User: A phenylalanine on a loop, with helices alongside, marks this site on 2-amino-4-hydroxy-6-hydroxymethyldihydropteridine pyrophosphokinase. My binder is a nanobody.

The target sequence is: MSAAGAAAYIGIGANLGDARGNVQRAMLRLDKLKDTKLTGQSSLFRTAPVDADGDDYINAVARIETRLPPDQLLQELQALELEFGRERPYLNAPRTLDLDILLYGQQTILTDVLNVPHPRLTQRAFALIPLLQIDPFIAIPGMGAAHEFIPGIAAQAIQKL

The starting binder, my first reference, is: DVQLQESGGGSVQAGGSLTLSCTASGLTSSINFFGWYRQAPGKERELIATIILDDLKYYKDSVQGRFIITRDNTGDNTKSTVTLQMNRLKPEDTAVYYCNTIEIGRPGETWGQGTRVTVSS

A model of the two together, with the target as the first chain:
Amino acid sequence: MSAAGAAAYIGIGANLGDARGNVQRAMLRLDKLKDTKLTGQSSLFRTAPVDADGDDYINAVARIETRLPPDQLLQELQALELEFGRERPYLNAPRTLDLDILLYGQQTILTDVLNVPHPRLTQRAFALIPLLQIDPFIAIPGMGAAHEFIPGIAAQAIQKL
Amino acid sequence: DVQLQESGGGSVQAGGSLTLSCTASGLTSSINFFGWYRQAPGKERELIATIILDDLKYYKDSVQGRFIITRDNTGDNTKSTVTLQMNRLKPEDTAVYYCNTIEIGRPGETWGQGTRVTVSS
Repeated sequence: MSAAGAAAYIGIGANLGDARGNVQRAMLRLDKLKDTKLTGQSSLFRTAPVDADGDDYINAVARIETRLPPDQLLQELQALELEFGRERPYLNAPRTLDLDILLYGQQTILTDVLNVPHPRLTQRAFALIPLLQIDPFIAIPGMGAAHEFIPGIAAQAIQKL
Repeated sequence: DVQLQESGGGSVQAGGSLTLSCTASGLTSSINFFGWYRQAPGKERELIATIILDDLKYYKDSVQGRFIITRDNTGDNTKSTVTLQMNRLKPEDTAVYYCNTIEIGRPGETWGQGTRVTVSS
């Protein structure tokens, strides 16, 4: 890796406790990660839970510039989730904070623990819309321009806060 | 149904200016994406300027600083006019220009019929 970092896009979601506050605090904490700085923030959005019981989700996307390799970035994000008190007492339990790597530069990453581009990025309004708010011209490796997928998710319920 | 009507295309000399207009009707109060696309001869249609969500404006690098997108929502919430002010035009800007909108909460997207812009040397 050269001295320049890579642009990465992080999906942020919360639906437990102070969900709006948790998303906002997580957004700001991304700027404190090793070799990483926050370079863009979406608005917050409210959506219905996809695969879990509980309250509505609050979602956002962050753009970061990072010199961390993808596996190390994943480790830092998982540590941050634990710091926010992630709890799964049963399958599909509500979570305090979810952090997902949606994109990492223009790389395709397919490992046992990390899939980038995130496999459901183009299928979920709560990820795609905030991504496009930050970077409407972004391309998704192997799939083309992200904005071309909006018609397919336009019917999903989502509210900008 | 949303309907889009484009106008303002034509022929100009290099260095000249044109203003394209797109009048949208039948809009609802939802999250909207408005875009100007162009399709040059033999090329794929490309997004060149967009207004999204909270009136945020974005431009493809090839038009940044020369093109200005604006949106006017005054009056009726079901209507909007989106314009593309095109300055310092180059022969490479020759294309059919299309207006597009997507309303979140409704399936699909709406396209205008296209308006031709020709820039000669």

Expert: The structures here are modelled, so every effect on binding is a prediction rather than a measurement. Each step is compared with the reference, the best design so far. Numbering runs sequentially along each chain, without an antibody scheme.

User: Binder Tyr58, in CDR2, hydrogen-bonds to the backbone of target Gln133 and rests on Pro136 and Phe137. What is the expected affinity change with asparagine in place of Tyr58?

Expert: A large decrease, so the reference stays. No reliable bound arrangement emerges. In this setting, the shorter side chain may cover too little of the target loop.

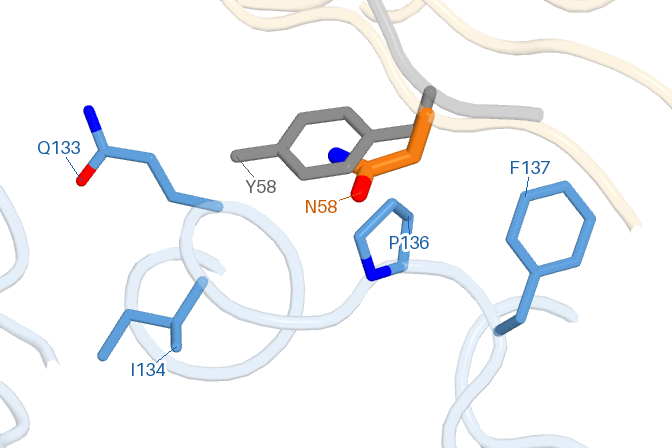
Asparagine in place of Tyr58 near target Gln133, Pro136 and Phe137, with the old side chain gray, the new one orange and target residues blue. Throughout, dashed lines are the polar contacts of just the one model drawn; the text follows the consensus of the predictions, so the two can differ.

User: Binder Leu56 touches target Gln133. Give a verdict on isoleucine in place of Leu56 with arginine in place of Tyr58: tighter, looser or the same?

Expert: Tighter, by prediction, and this becomes the reference. Ile56 still touches target Gln133, while Arg58 keeps only the Pro136 contact. The contacts don't explain the gain, and neither change can take sole credit.

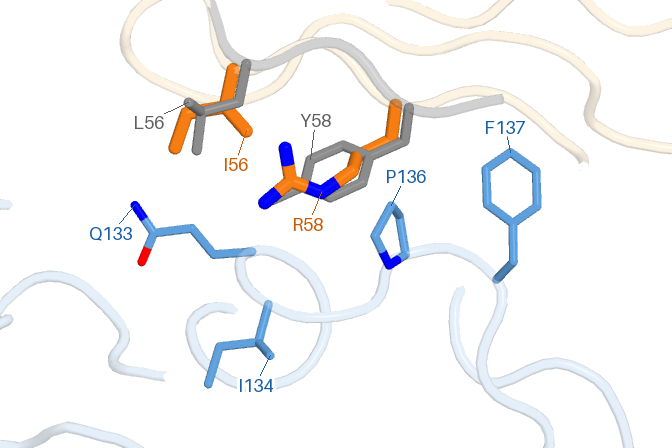
Arginine in place of Tyr58 and isoleucine in place of Leu56, near target Gln133 and Pro136.

User: In CDR3, Gly105 makes a backbone hydrogen bond with target Ala154. Does tyrosine in place of Gly105 leave binding better or worse?

Expert: Far worse in the prediction, with no dependable placement of the binder. Glycine stays. The loop probably needs its small size or the backbone angles it allows.

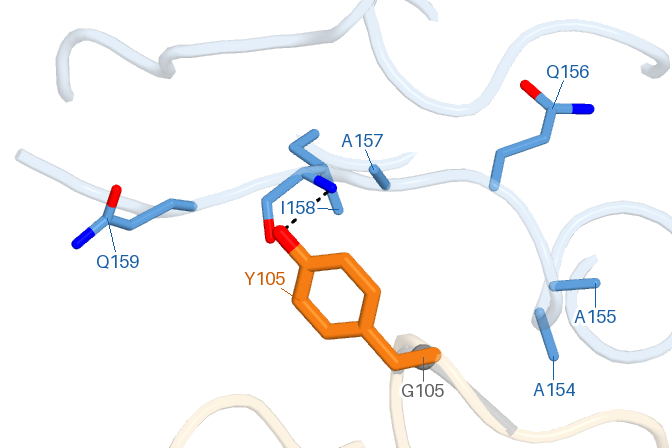
Tyrosine in place of Gly105, beside target Ala154 through Gln159.

User: Binder Thr50 touches target Pro136, Ile56 touches Gln133, and Gly105 bonds to Ala154. Would serine in place of Thr50, leucine in place of Ile56 and alanine in place of Gly105 give me a better binder?

Expert: No, a much worse one is predicted, and none is kept. The binder finds no convincing position. Losing glycine is a plausible cause, though the changes aren't separated.

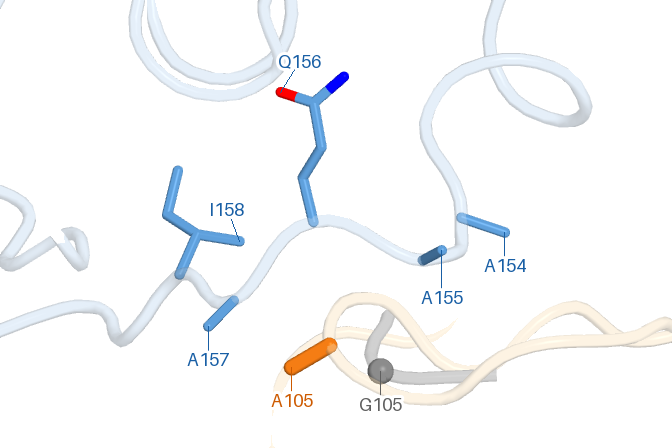
Alanine in place of Gly105, beside target Ala154 through Ile158.

User: In CDR3, Arg106 grazes target Ala154 and Ala155, Pro107 rests on Ala155, and Glu109 on Pro151. Are valine in place of Arg106, glycine in place of Pro107 and aspartate in place of Glu109 a help, a hindrance or neither?

Expert: A predicted help, and all three enter the reference. Val106 and Gly107 now form backbone hydrogen bonds with target Ala154, and Asp109 stays against Pro151. Binder Ile52 gains target Leu132, while Ile104 loses Ala154. Proline has no backbone NH to donate, so replacing it may help the loop bond, though that change isn't isolated.

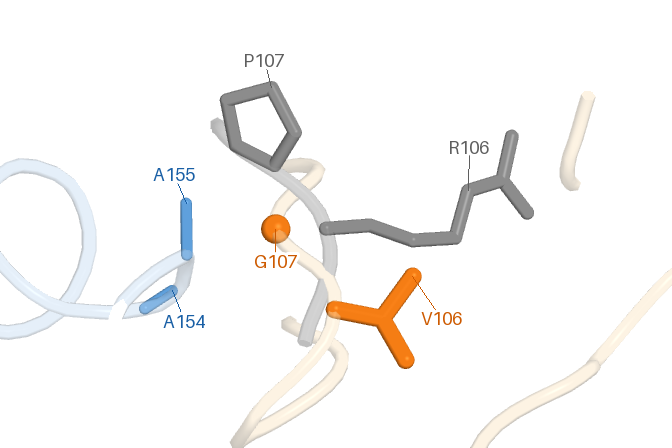
Glycine in place of Pro107 and valine in place of Arg106, by target Ala154 and Ala155.

User: Binder Ile56 lies against target Gln133. Is asparagine in place of Ile56 expected to increase affinity?

Expert: Yes, an increase is expected, and the reference takes it. Asn56 hydrogen-bonds to the backbone of target Gln133. A small amide seems to suit that polar backbone better than a hydrocarbon does.

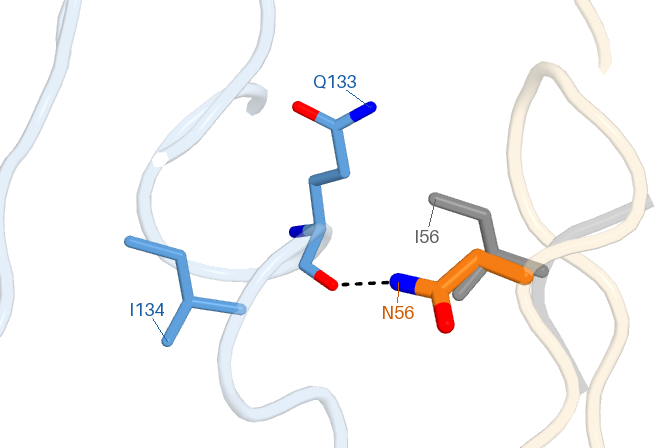
Asparagine in place of Ile56, by target Gln133 and Ile134.

User: Phe33, in CDR1, now sits against target Ile150. What affinity change is expected from leucine in place of Phe33?

Expert: A large decrease, so phenylalanine stays. Leu33 still reaches target Ile150, but binder Tyr37 loses its hydrogen bond and packing with target His147, while new contacts appear elsewhere. The aromatic ring may set how the whole binder sits.

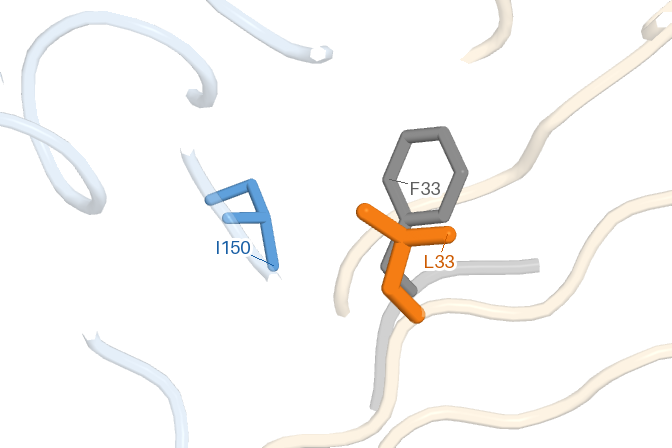
Leucine in place of Phe33, next to target Ile150.

User: Binder Ile52 contacts target Leu132, and Asn56 bonds to Gln133. With alanine in place of Ile52 and aspartate in place of Asn56, is binding tighter, looser or the same?

Expert: Looser, as modelled, and the reference stands. Ala52 only brushes target Leu132, and Asp56 has no lasting contact. Alanine is probably too short, and aspartate's side chain cannot donate a hydrogen bond as asparagine's can. Either could account for the loss.

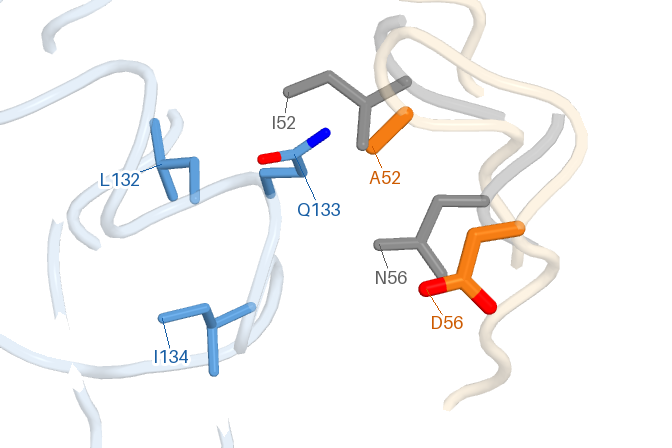
Alanine in place of Ile52 and aspartate in place of Asn56, near target Leu132 and Gln133.

User: Binder Phe33 touches target Ile150, while Gly105 and Gly107 bond to Ala154. Do tyrosine in place of Phe33 and alanine in place of each glycine leave binding better or worse?

Expert: Far worse by prediction, so none carries forward. Tyr33 keeps its contact, both backbone bonds persist, and Ala107 adds packing against target Ala154 and Ala155, though binder Asp109 leaves Pro151. These contacts hardly explain so large a drop; strain in the loop is one possibility.

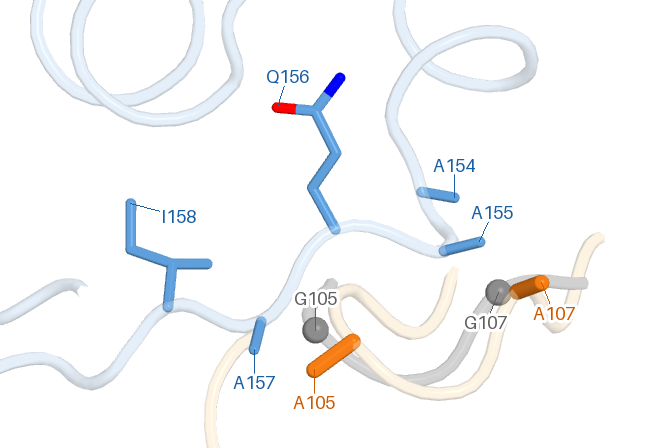
Alanine in place of both Gly105 and Gly107, beside target Ala154 through Ile158.

User: Binder Arg58 now lies on target Pro136 and Phe137, and Gly108 has no stable contact. Are asparagine in place of Arg58 and threonine in place of Gly108 a help, a hindrance or neither?

Expert: Neither, really: predicted binding is about equal, and the reference is unchanged. Asn58 touches the same residues, and Thr108 stays unengaged. Asparagine at 58 is very costly in the first step, so context matters. Perhaps Asn56 now helps anchor CDR2.

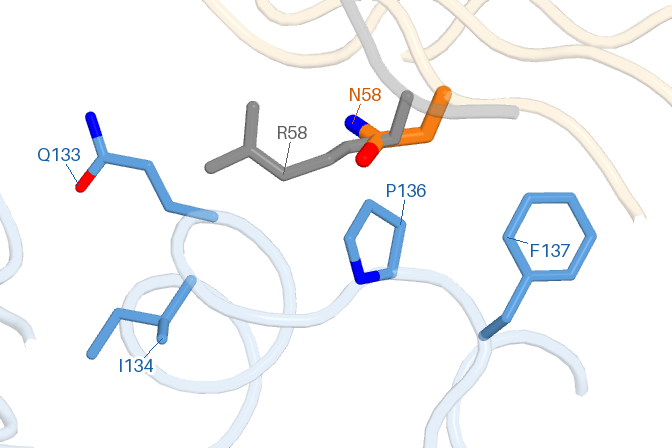
Asparagine in place of Arg58, near target Pro136 and Phe137.

User: Binder Asp54 forms a salt bridge with target Lys160, Tyr59 grazes Phe137, and Ile104 rests on Ile129. Would leucine in place of Asp54, arginine in place of Tyr59 and alanine in place of Ile104 give me a better binder?

Expert: No, a far worse one is expected, so all are dropped. Leu54 trades the salt bridge for packing on target Gln133 and Lys160, Arg59 holds no contact, and Ala104 scarcely reaches Ile129. Binder Tyr37 also leaves target His147. Lost hydrophobic packing may matter, but no change is isolated.

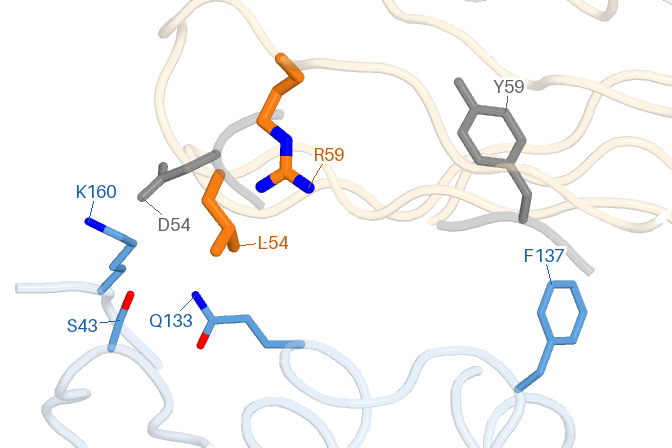
Leucine in place of Asp54 and arginine in place of Tyr59, near target Gln133, Phe137 and Lys160.

User: Binder Ile31 touches target Lys160. Is leucine in place of Ile31 expected to increase affinity?

Expert: No, little change is expected, and the reference holds. Leu31 makes the same contact, so these similar side chains appear interchangeable here.

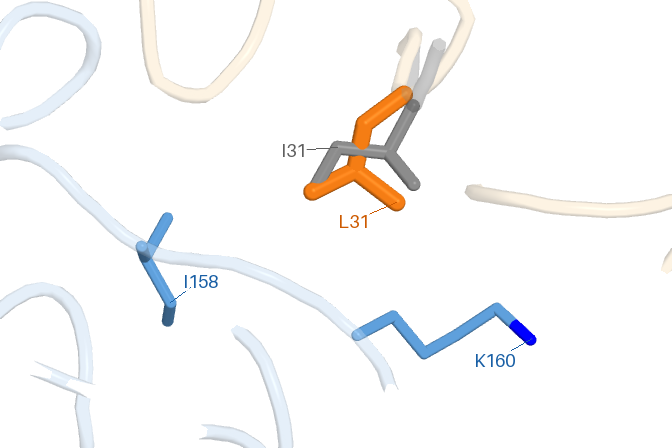
Leucine in place of Ile31, by target Ile158 and Lys160.

User: Binder Thr50 meets target Pro136, Tyr59 skims Phe137, and Gly107 bonds to Ala154. What affinity change is expected from isoleucine in place of Thr50, phenylalanine in place of Tyr59 and aspartate in place of Gly107?

Expert: A large decrease, and none is kept. Those contacts survive, and Asp107 adds target Ala155, but binder Tyr37 loses His147 and Asp54 loses its salt bridge. Extra bulk at 50 or 107 may shift the binder.

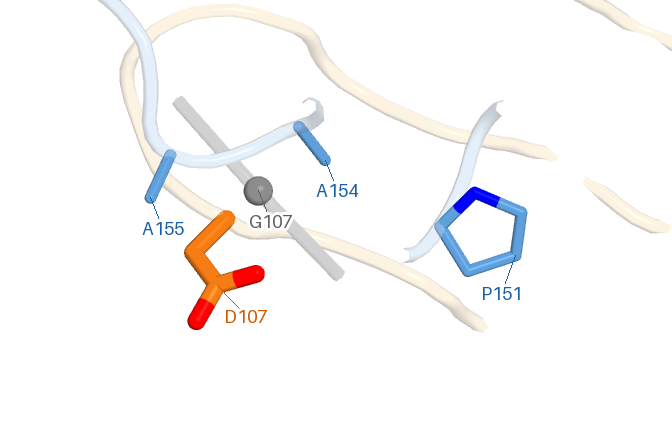
Aspartate in place of Gly107, near target Pro151, Ala154 and Ala155.

User: Binder Ile31 touches target Lys160, Thr50 touches Pro136, and Arg58 covers Pro136 and Phe137. Take valine in place of Ile31, methionine in place of Thr50 and glutamate in place of Arg58: tighter, looser or the same?

Expert: Much looser in the prediction, so the reference remains. Val31 hardly reaches target Lys160, and Glu58 keeps arginine's contacts. Met50 extends past target Pro136 to Phe137 and His147, while binder Tyr37 loses His147. Methionine may crowd the tyrosine out.

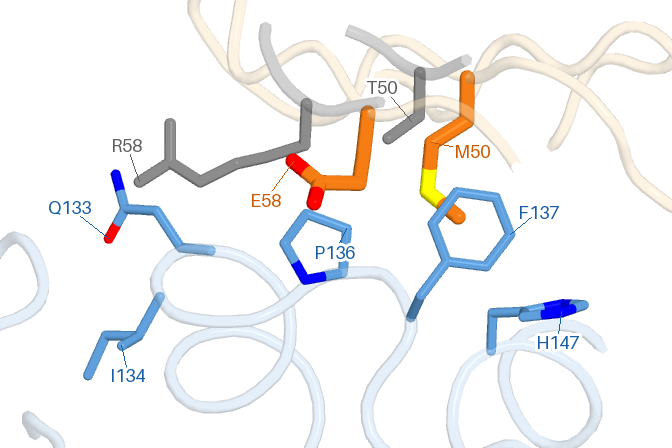
Glutamate in place of Arg58 and methionine in place of Thr50, near target Pro136, Phe137 and His147.

User: Binder Ile31 contacts target Lys160, Leu53 contacts target Phe45, Gln133 and Lys160, and binder Lys57 has no regular partner. Do leucine in place of Ile31, glycine in place of Leu53 and isoleucine in place of Lys57 leave binding better or worse?

Expert: Better, as predicted, making this the reference. Leu31 keeps target Lys160, neither Gly53 nor Ile57 holds a contact, and Asp54's salt bridge disappears. However, binder Arg58 gains a hydrogen bond to the Gln133 backbone, Asn56 settles against Gln133, and Leu47 reaches Pro136. Glycine may let CDR2 sit closer. Since Leu31 alone is about neutral, the other changes are likelier contributors.

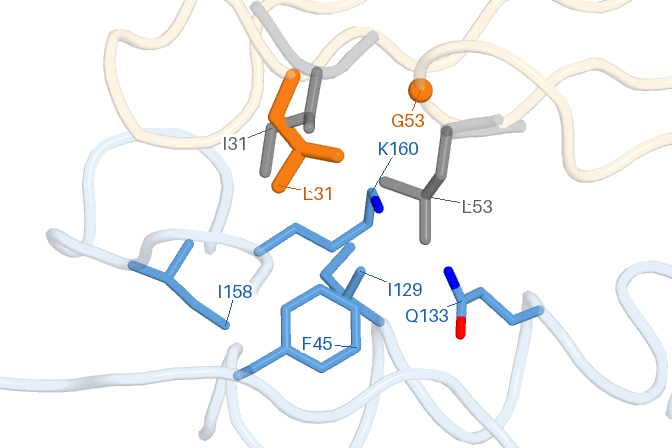
Glycine in place of Leu53 and leucine in place of Ile31, near target Phe45, Gln133 and Lys160.

User: Which design is best overall?

Expert: This last reference, which has a confidently modelled interface and is predicted to bind far better than the start. It carries Leu31, Gly53, Asn56, Ile57, Arg58, Val106, Gly107 and Asp109.

Its sequence is: DVQLQESGGGSVQAGGSLTLSCTASGLTSSLNFFGWYRQAPGKERELIATIIGDDNIRYKDSVQGRFIITRDNTGDNTKSTVTLQMNRLKPEDTAVYYCNTIEIGVGGDTWGQGTRVTVSS

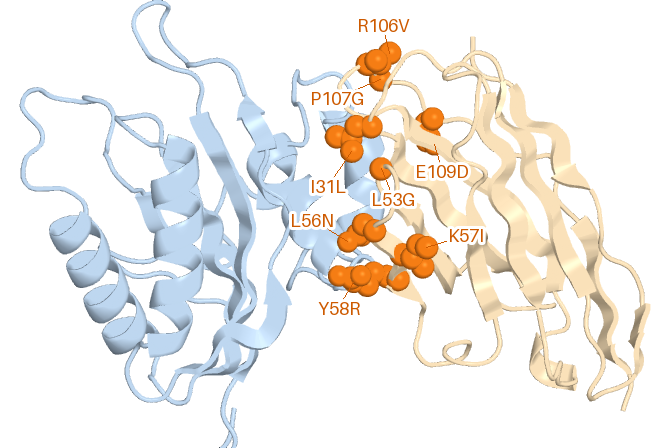
The whole final complex, with the target pale blue, the binder pale orange and side chains that differ from the start as orange spheres.

User: What does this target want from a binder?

Expert: The predictions favor a CDR3 whose backbone at 105 to 107 bonds to target Ala154, with glycine at 105 and probably 107. In CDR2 they favor hydrogen-bond donors facing the backbone of target Gln133 and Ile134: asparagine at 56 and, less strictly, arginine at 58.

They also favor hydrophobic cover, with binder Phe33 on target Ile150, Ile52 on Leu132 and Ile104 on Ile129. Binder Ile102 on target Ile150 and Pro151, Leu47 on Phe137, and Tyr37 on His147 belong to that surface too, though no step changes them.

They disfavor leucine at 33, side chains added at 105 and, on evidence from combined changes only, replacing Thr50 or trimming Ile52 or Ile104. The salt bridge to target Lys160 appears dispensable, whereas every step that parts binder Tyr37 from target His147 is predicted to bind far worse.